# Side-chain replacements in a nanobody against a DUF7660 family protein

The target is a DUF7660 family protein from Betaproteobacteria, possibly a single domain of it.

Target sequence: MIATKNKINSRDGLISLLKQMALDLRENPDEWENRNLEDFLEAMASWIEDMDGYYENLGISKEVGLEDFKWRILADVLLAARVYE

Starting nanobody, numbered sequentially like the target: QVQLQESGGGLVQPGGSLRLSCAASGSVRSILFMGWYRQPPGKQREWVATILNGVNILYADSVKGRFAISRDNAKNTVYLQMNDLKPEDTAVYYCNAVSKRWDSWGQGTQVTVSS

This is the structural model for those sequences.
Amino acid sequence: MIATKNKINSRDGLISLLKQMALDLRENPDEWENRNLEDFLEAMASWIEDMDGYYENLGISKEVGLEDFKWRILADVLLAARVYE
Amino acid sequence: QVQLQESGGGLVQPGGSLRLSCAASGSVRSILFMGWYRQPPGKQREWVATILNGVNILYADSVKGRFAISRDNAKNTVYLQMNDLKPEDTAVYYCNAVSKRWDSWGQGTQVTVSS
């Protein structure tokens, strides 16, 4: 079960979330639909494709603020993670 | 499918507080978003607050700083702590849960802010 005591709107918050997710996968694999890296990446792509529709239907597009998101930085993080030790 | 059960509504004076609860049961693992909406008398339902993916929280401007949404993962329950209540907060409050294939709504709980 993923729990966070910090806001996920900061660098440290995101680092903490990633560590908690890795631990949660190890300790609670049955809670995960996408347990291996390939499935996880495919799910990420699908979510990125669909997410605007969910936000629009919920009426929260402005509050999410996707227009200001720097997609290139996310791509850099993902590519680095492939090789970084 | 999930079933949602709201509770905690009532009559309160301006400036007062209430805490709403929404307990989810059924296929709770598939929930992507949970949140609160409200329908004021004679108006359309409007968004109040949402927890995205169990972690990220968003609020409508009209309630920022006064309302706090939270989740107890062990109980699959979402709360809405409403402080500094105003007459314009009077509405039926609905809990909502969304997954890829469905969305579910509770029956609603009445909140009335009146002297």

Every structure and binding verdict here came from computation, with no experimental measurement behind it.

## Step 1: N53I

Under N53I, predicted binding to the target was essentially unaffected. In the binder's CDR2, N53 had only grazed target W47, whereas isoleucine packed against it, and binder R29 also settled against target E31. A nonpolar side chain suits an indole ring, but the added contact brought no clear benefit, and the starting design remained the current lead.

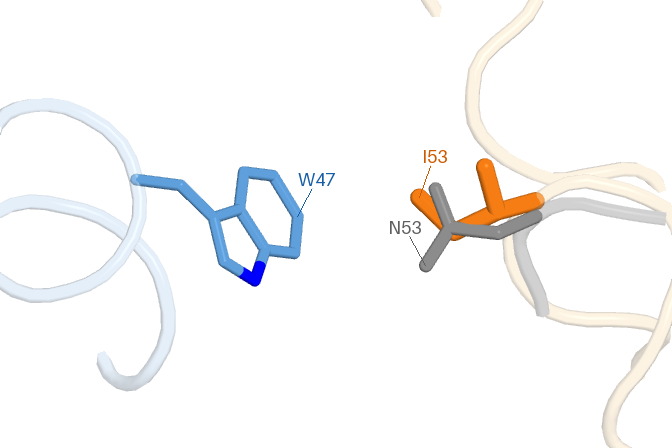
N53I beside target W47, with the old side chain gray, the new one orange and the target blue. Here and below, any dashes link polar atoms that lie close in one sampled model; the text counts only contacts that most of the models share.

## Step 2: D103N

Here D103N kept predicted binding steady. Neither aspartate nor asparagine at this CDR3 position held a lasting contact with the target, which may be why removing the charge mattered so little. The replacement was not kept.

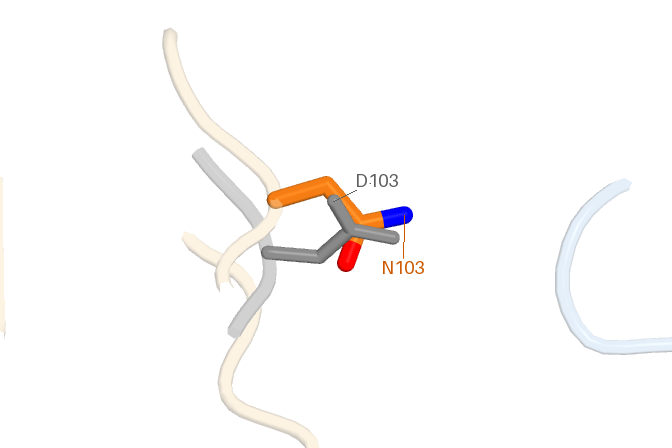
D103N, with no target residue near enough to draw.

## Step 3: L32V+N53R+N56Y+Y59I

With L32V+N53R+N56Y+Y59I, the binder was predicted to rank far below the current lead. Binder L32, in CDR1, had rested on target Y54, while N53, N56 and Y59 in CDR2 had brushed target W47, I8 and E63, respectively. The variant could not be placed reliably. Shortening the leucine or crowding CDR2 might have hurt, but the effects could not be separated.

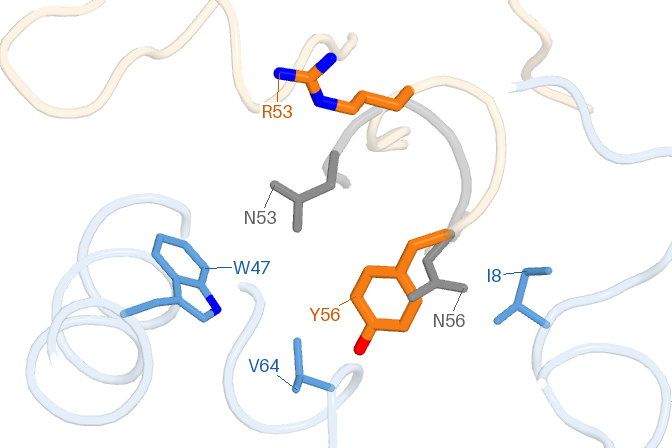
N56Y and N53R laid onto the earlier design's pose, with target I8, W47 and V64.

## Step 4: F33D+L58N+N96W+K100F

For F33D+L58N+N96W+K100F, the computed verdict was strongly unfavorable. Binder F33 (CDR1) had packed against target W47, Y54, Y55 and L58, and binder L58 (CDR2) against target I60, E63 and V64. In CDR3, N96 and K100 had only skimmed target L58 and Y54. No dependable arrangement emerged. Burying polar groups against largely nonpolar surfaces is costly, so positions 33 and 58 were plausible culprits.

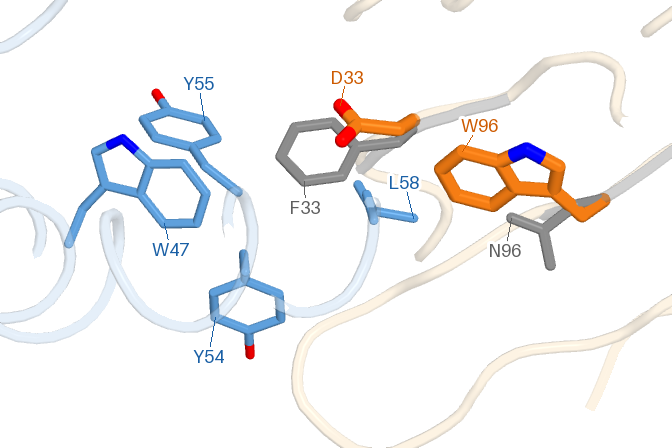
F33D and N96W laid onto the earlier design's pose, with target W47, Y54, Y55 and L58.

## Step 5: R29N+N56M

Under R29N+N56M, modelled binding was worse. Binder R29, in CDR1, had formed a hydrogen bond to the backbone of target D30 and a salt bridge with target E31, while N56 lay at the edge of target I8. The variant's placement was uncertain. Asparagine lacks arginine's reach and charge, so losing the link to this acidic patch was a reasonable suspicion.

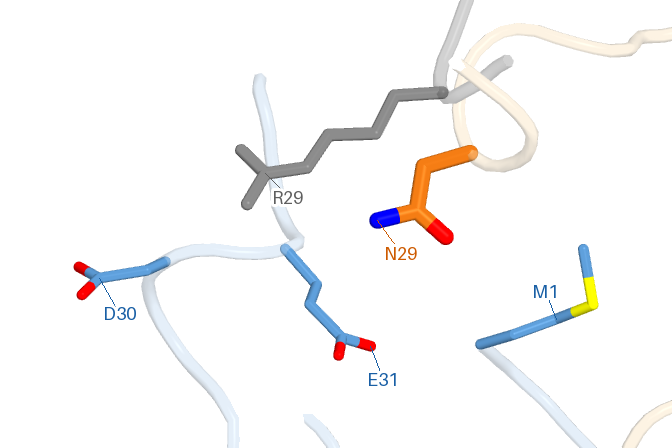
R29N with target M1, D30 and E31.

## Step 6: F33W+N53Q

Here F33W+N53Q lowered predicted binding. Both replacements lengthened side chains near target W47, which F33 had pressed against and N53 had only approached. No trustworthy complex was obtained. Tryptophan may have been too bulky for the space among target W47, Y54, Y55 and L58, although the glutamine could also have contributed.

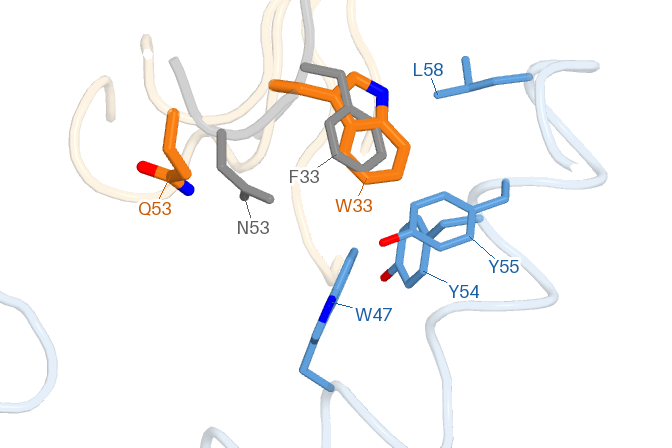
F33W and N53Q with target W47, Y54, Y55 and L58.

## Step 7: L32H+V98I

With L32H+V98I, the binder was expected to rank below the current lead. Leucine 32 had packed on target Y54, but histidine leaned on target W47 instead. In CDR3, isoleucine kept valine's contact with target Y54 and also reached target L58. One reading is that this extra reach did not repay the loss of leucine against the tyrosine ring.

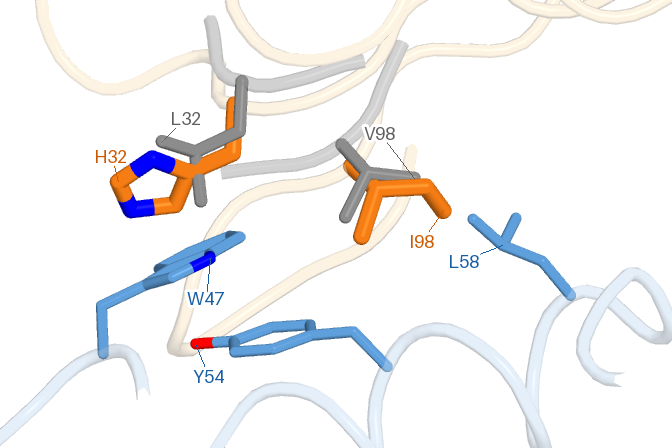
V98I and L32H with target W47, Y54 and L58.

## Step 8: F33H+N96D

Looking at F33H+N96D, the predicted verdict was strongly unfavorable. The nonpolar ring of F33 became a smaller, polar one, and N96, at the fringe of target L58, became charged. The model found no convincing way to seat the variant. Both replacements probably suited the hydrophobic surface around that leucine poorly.

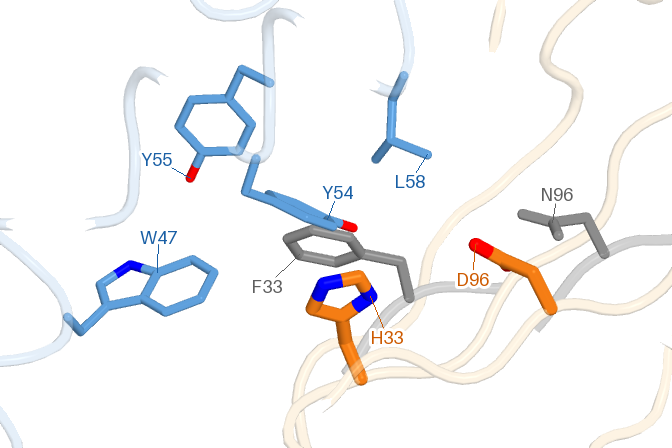
F33H and N96D with target W47, Y54, Y55 and L58.

## Step 9: R29F+F33Y

Under R29F+F33Y, predicted binding was weaker, and the variant's position on the target was unresolved. Phenylalanine could not reproduce the polar bonds from binder R29 to target D30 and E31. Tyrosine added a hydroxyl where F33 had sat among the target's aromatic rings, possibly without a partner for it. Either could have accounted for the decline.

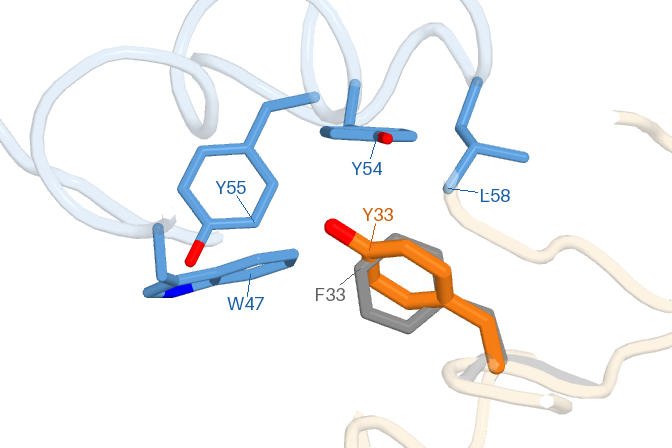
F33Y with target W47, Y54, Y55 and L58.

## Step 10: F33M

Here F33M held computed binding about level. Like phenylalanine, methionine packed against target W47, Y54 and L58, though it missed Y55. A flexible nonpolar chain could apparently stand in for the ring in this design. With no clear gain, F33 stayed.

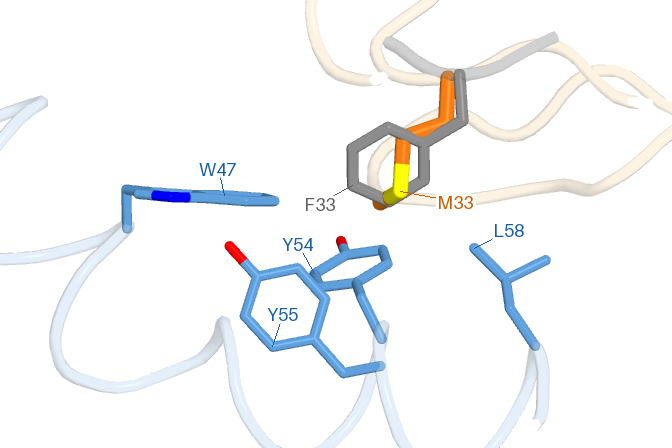
F33M with target W47, Y54, Y55 and L58.

## Step 11: L58Y+V98G

With L58Y+V98G, the binder fell below the current lead in predicted binding. Tyrosine kept leucine's contacts with target I60, E63 and V64, but glycine gave up valine's hold on target Y54.

The binder also shifted. Its R29 gained packing against target E31, and its L32 and L52 against target W47. Meanwhile its F33 left target W47 and Y55, and its framework Y37 lost a hydrogen bond to the backbone of target L58. The new contacts seemed a poor trade for the old.

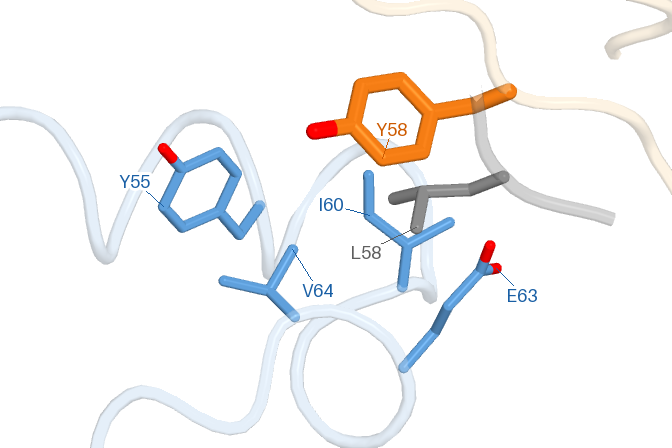
L58Y with target Y55, I60, E63 and V64.

## Step 12: L58E+V98Q+K100S+R101K

For L58E+V98Q+K100S+R101K, the modelled verdict was strongly unfavorable, with no reliable binding geometry. Glutamate put a negative charge where binder L58 had met target I60, V64 and the acidic E63. Glutamine made the V98 contact with target Y54 more polar. Binder K100 had scarcely reached Y54 and R101 had no stable partner, so the first two replacements were the likelier causes.

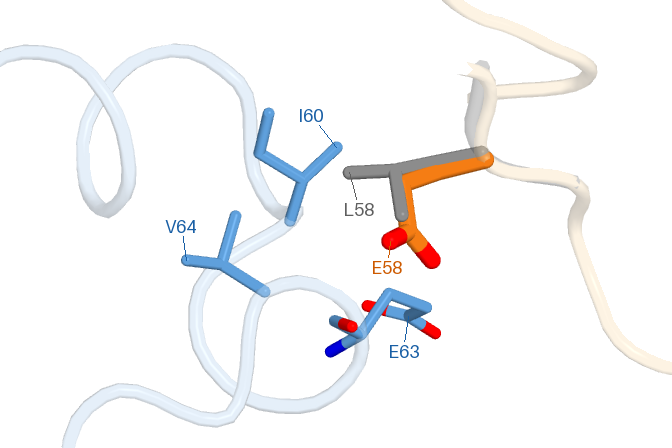
L58E laid onto the earlier design's pose, with target I60, E63 and V64.

## Step 13: R29F+F33L+N56F+Y59T

Under R29F+F33L+N56F+Y59T, binding was predicted to be worse. The binder lost the arginine that had engaged target D30 and E31 and the ring that had sat beside target Y54. Its N56 and Y59 had made only glancing contact with target I8 and E63. The resulting complex was too uncertain to show which change mattered, and the starting design remained the current lead.

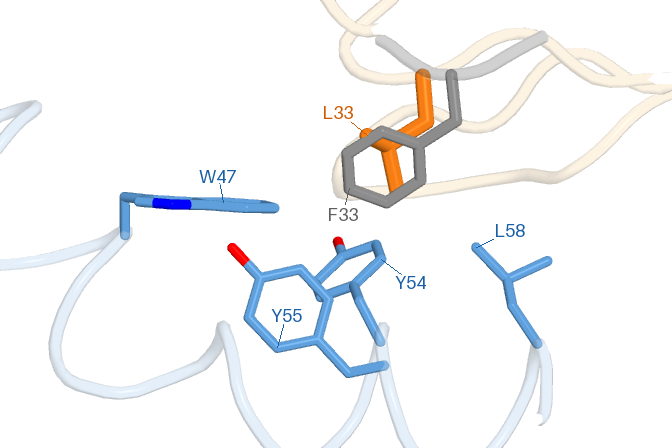
F33L with target W47, Y54, Y55 and L58.

## Step 14: T50V

Here T50V raised predicted binding. Valine swaps threonine's hydroxyl for a methyl group, yet both side chains only grazed target I60 from CDR2. The differences appeared nearby: binder W47, in the framework, gained a hydrogen bond to the backbone of target G59, and binder L52 packed on target I60. The benefit may therefore have come from a subtle reseating. This variant became the current lead.

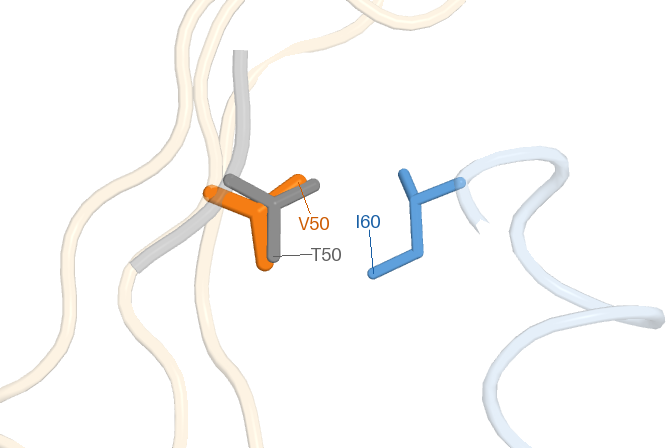
T50V with target I60.

## Step 15: V28T+L52Y+N53F+N56M

With V28T+L52Y+N53F+N56M, the binder was predicted to rank above the current lead. Phenylalanine 53 packed on target W47, which asparagine had only brushed, and methionine 56 reached target I8 from a position that had lacked a steady partner. Tyrosine 52 gave up leucine's packing on target I60 and lightly met target V64. Position 28, in CDR1, stayed without a lasting contact.

Elsewhere, binder V50 packed on target I60 and binder W47 on target G59, although binder R29 came near the like charge of target R35. Broader nonpolar coverage by CDR2 plausibly helped, but no single replacement could be credited. All were carried forward.

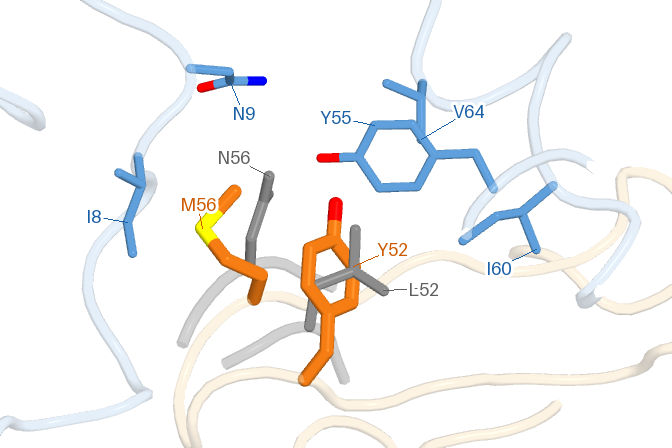
L52Y and N56M with target I8, N9, Y55, I60 and V64.

## Step 16: V50T+W102F

Looking at V50T+W102F, the computed verdict was favorable. Restoring threonine loosened the contact with target I60, and neither aromatic residue at CDR3 position 102 steadily touched the target. Binder W47 lost its packing and hydrogen bond with target G59. In exchange, binder V98 reached target L58, binder D103 hydrogen-bonded to target N57, and binder R29 was no longer near target R35.

The edited residues' own contacts did not explain the gain, and since valine had helped earlier, threonine could not be assumed superior. The pair was kept in the new current lead.

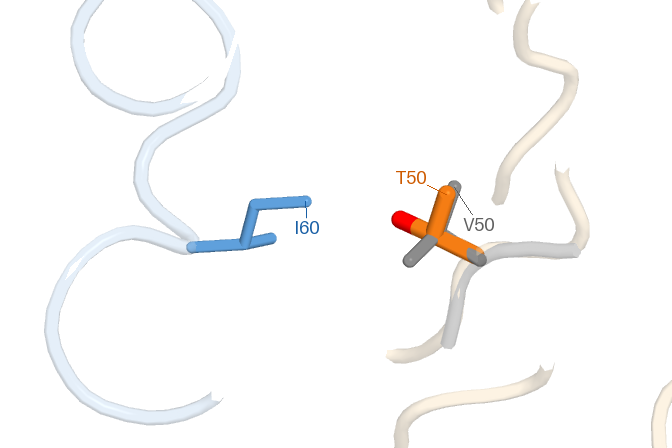
V50T with target I60.

## Step 17: F33M

Under F33M, predicted binding was far worse. Methionine retained phenylalanine's contacts with target W47, Y55 and L58 but lost Y54. In step 10 the same replacement had kept Y54 and was neutral. That contact may have been especially valuable, or the remodelled interface less forgiving. Either way, tolerance in one design did not transfer to another.

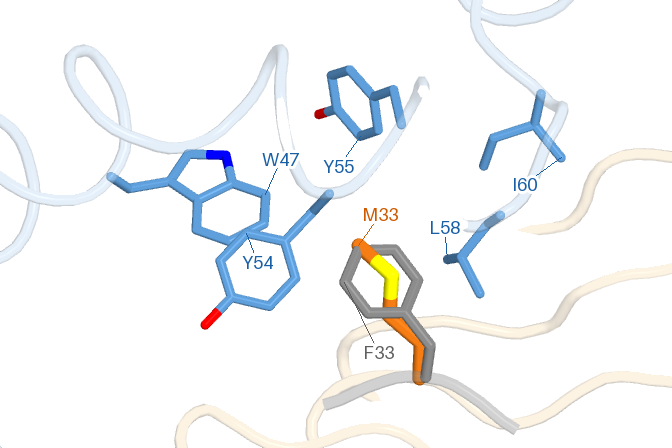
F33M with target W47, Y54, Y55, L58 and I60.

## Step 18: F33I+L58I+N96W+S99Y

Here F33I+L58I+N96W+S99Y sharply lowered predicted binding, leaving no credible placement. Branched isoleucines replaced binder F33, among the target's aromatic rings, and binder L58, against target I60 and E63. Large rings replaced N96 and S99, which had just skirted target L58 and Y54. The result suggested that shape mattered as well as hydrophobicity.

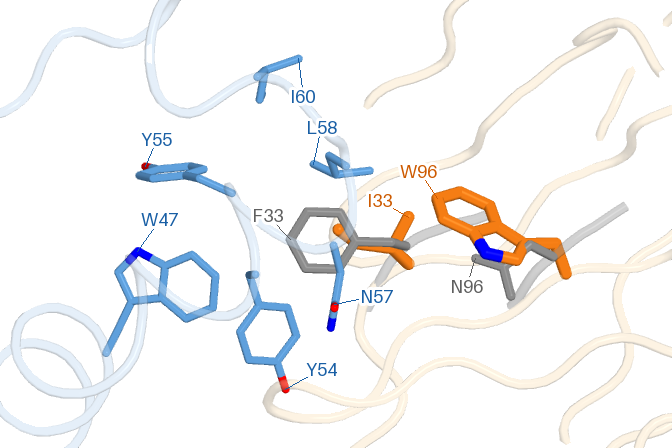
F33I and N96W with target W47, Y54, Y55, N57, L58 and I60.

## Step 19: F33M+L58Y+S99G+K100S

With F33M+L58Y+S99G+K100S, the binder was expected to rank far below the current lead. Methionine held none of the F33 contacts steadily. Tyrosine kept target I60 and E63 and added V64, while positions 99 and 100 still only brushed target Y54.

The binder moved, bringing its R29 against target E31 and E33 but also near R35. Its Y37 and V98 lost their hold on target L58, and its W47 left target E63. Given step 17, F33M was a likely contributor.

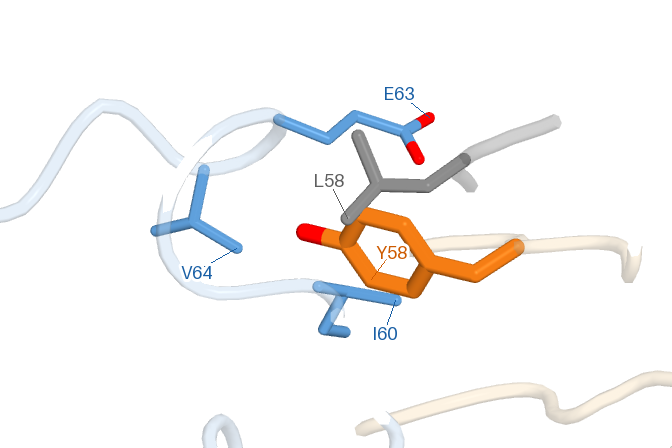
L58Y with target I60, E63 and V64.

## The resulting design

The best design came from step 16 and carried V28T+L52Y+N53F+N56M+W102F. It was predicted to bind far better than the start, with a confidently modelled interface.

Final sequence: QVQLQESGGGLVQPGGSLRLSCAASGSTRSILFMGWYRQPPGKQREWVATIYFGVMILYADSVKGRFAISRDNAKNTVYLQMNDLKPEDTAVYYCNAVSKRFDSWGQGTQVTVSS

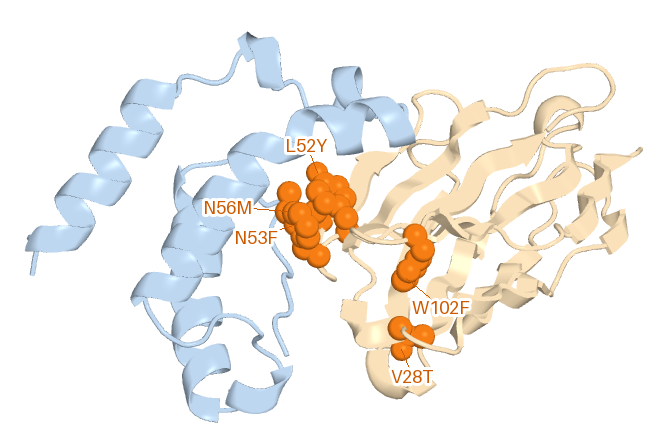
The whole final complex, with the target pale blue, the binder pale orange and side chains that differ from the start as orange spheres.

## What the target wants from a binder

The predictions favored phenylalanine at binder position 33, against target W47, Y54, Y55 and L58, supported by nonpolar L32 and V98. They also favored binder L58 and W47 against target I60 and E63. The preferred CDR2 extended this nonpolar cover, with F53 on target W47, M56 on target I8, and V55 on target I2 and T4.

Polar contacts completed the modelled interface. Binder Y37 bonded to the backbone of target L58, and binder D103 to target N57. Binder R29 bonded to the backbone of target D30 and formed a salt bridge with target E33, in place of the original E31.

The predictions argued against replacing F33, removing the arginine at 29, or putting polar or bulkier residues at binder position 58. Most of that evidence came from combined replacements, so the individual preferences remain inferences.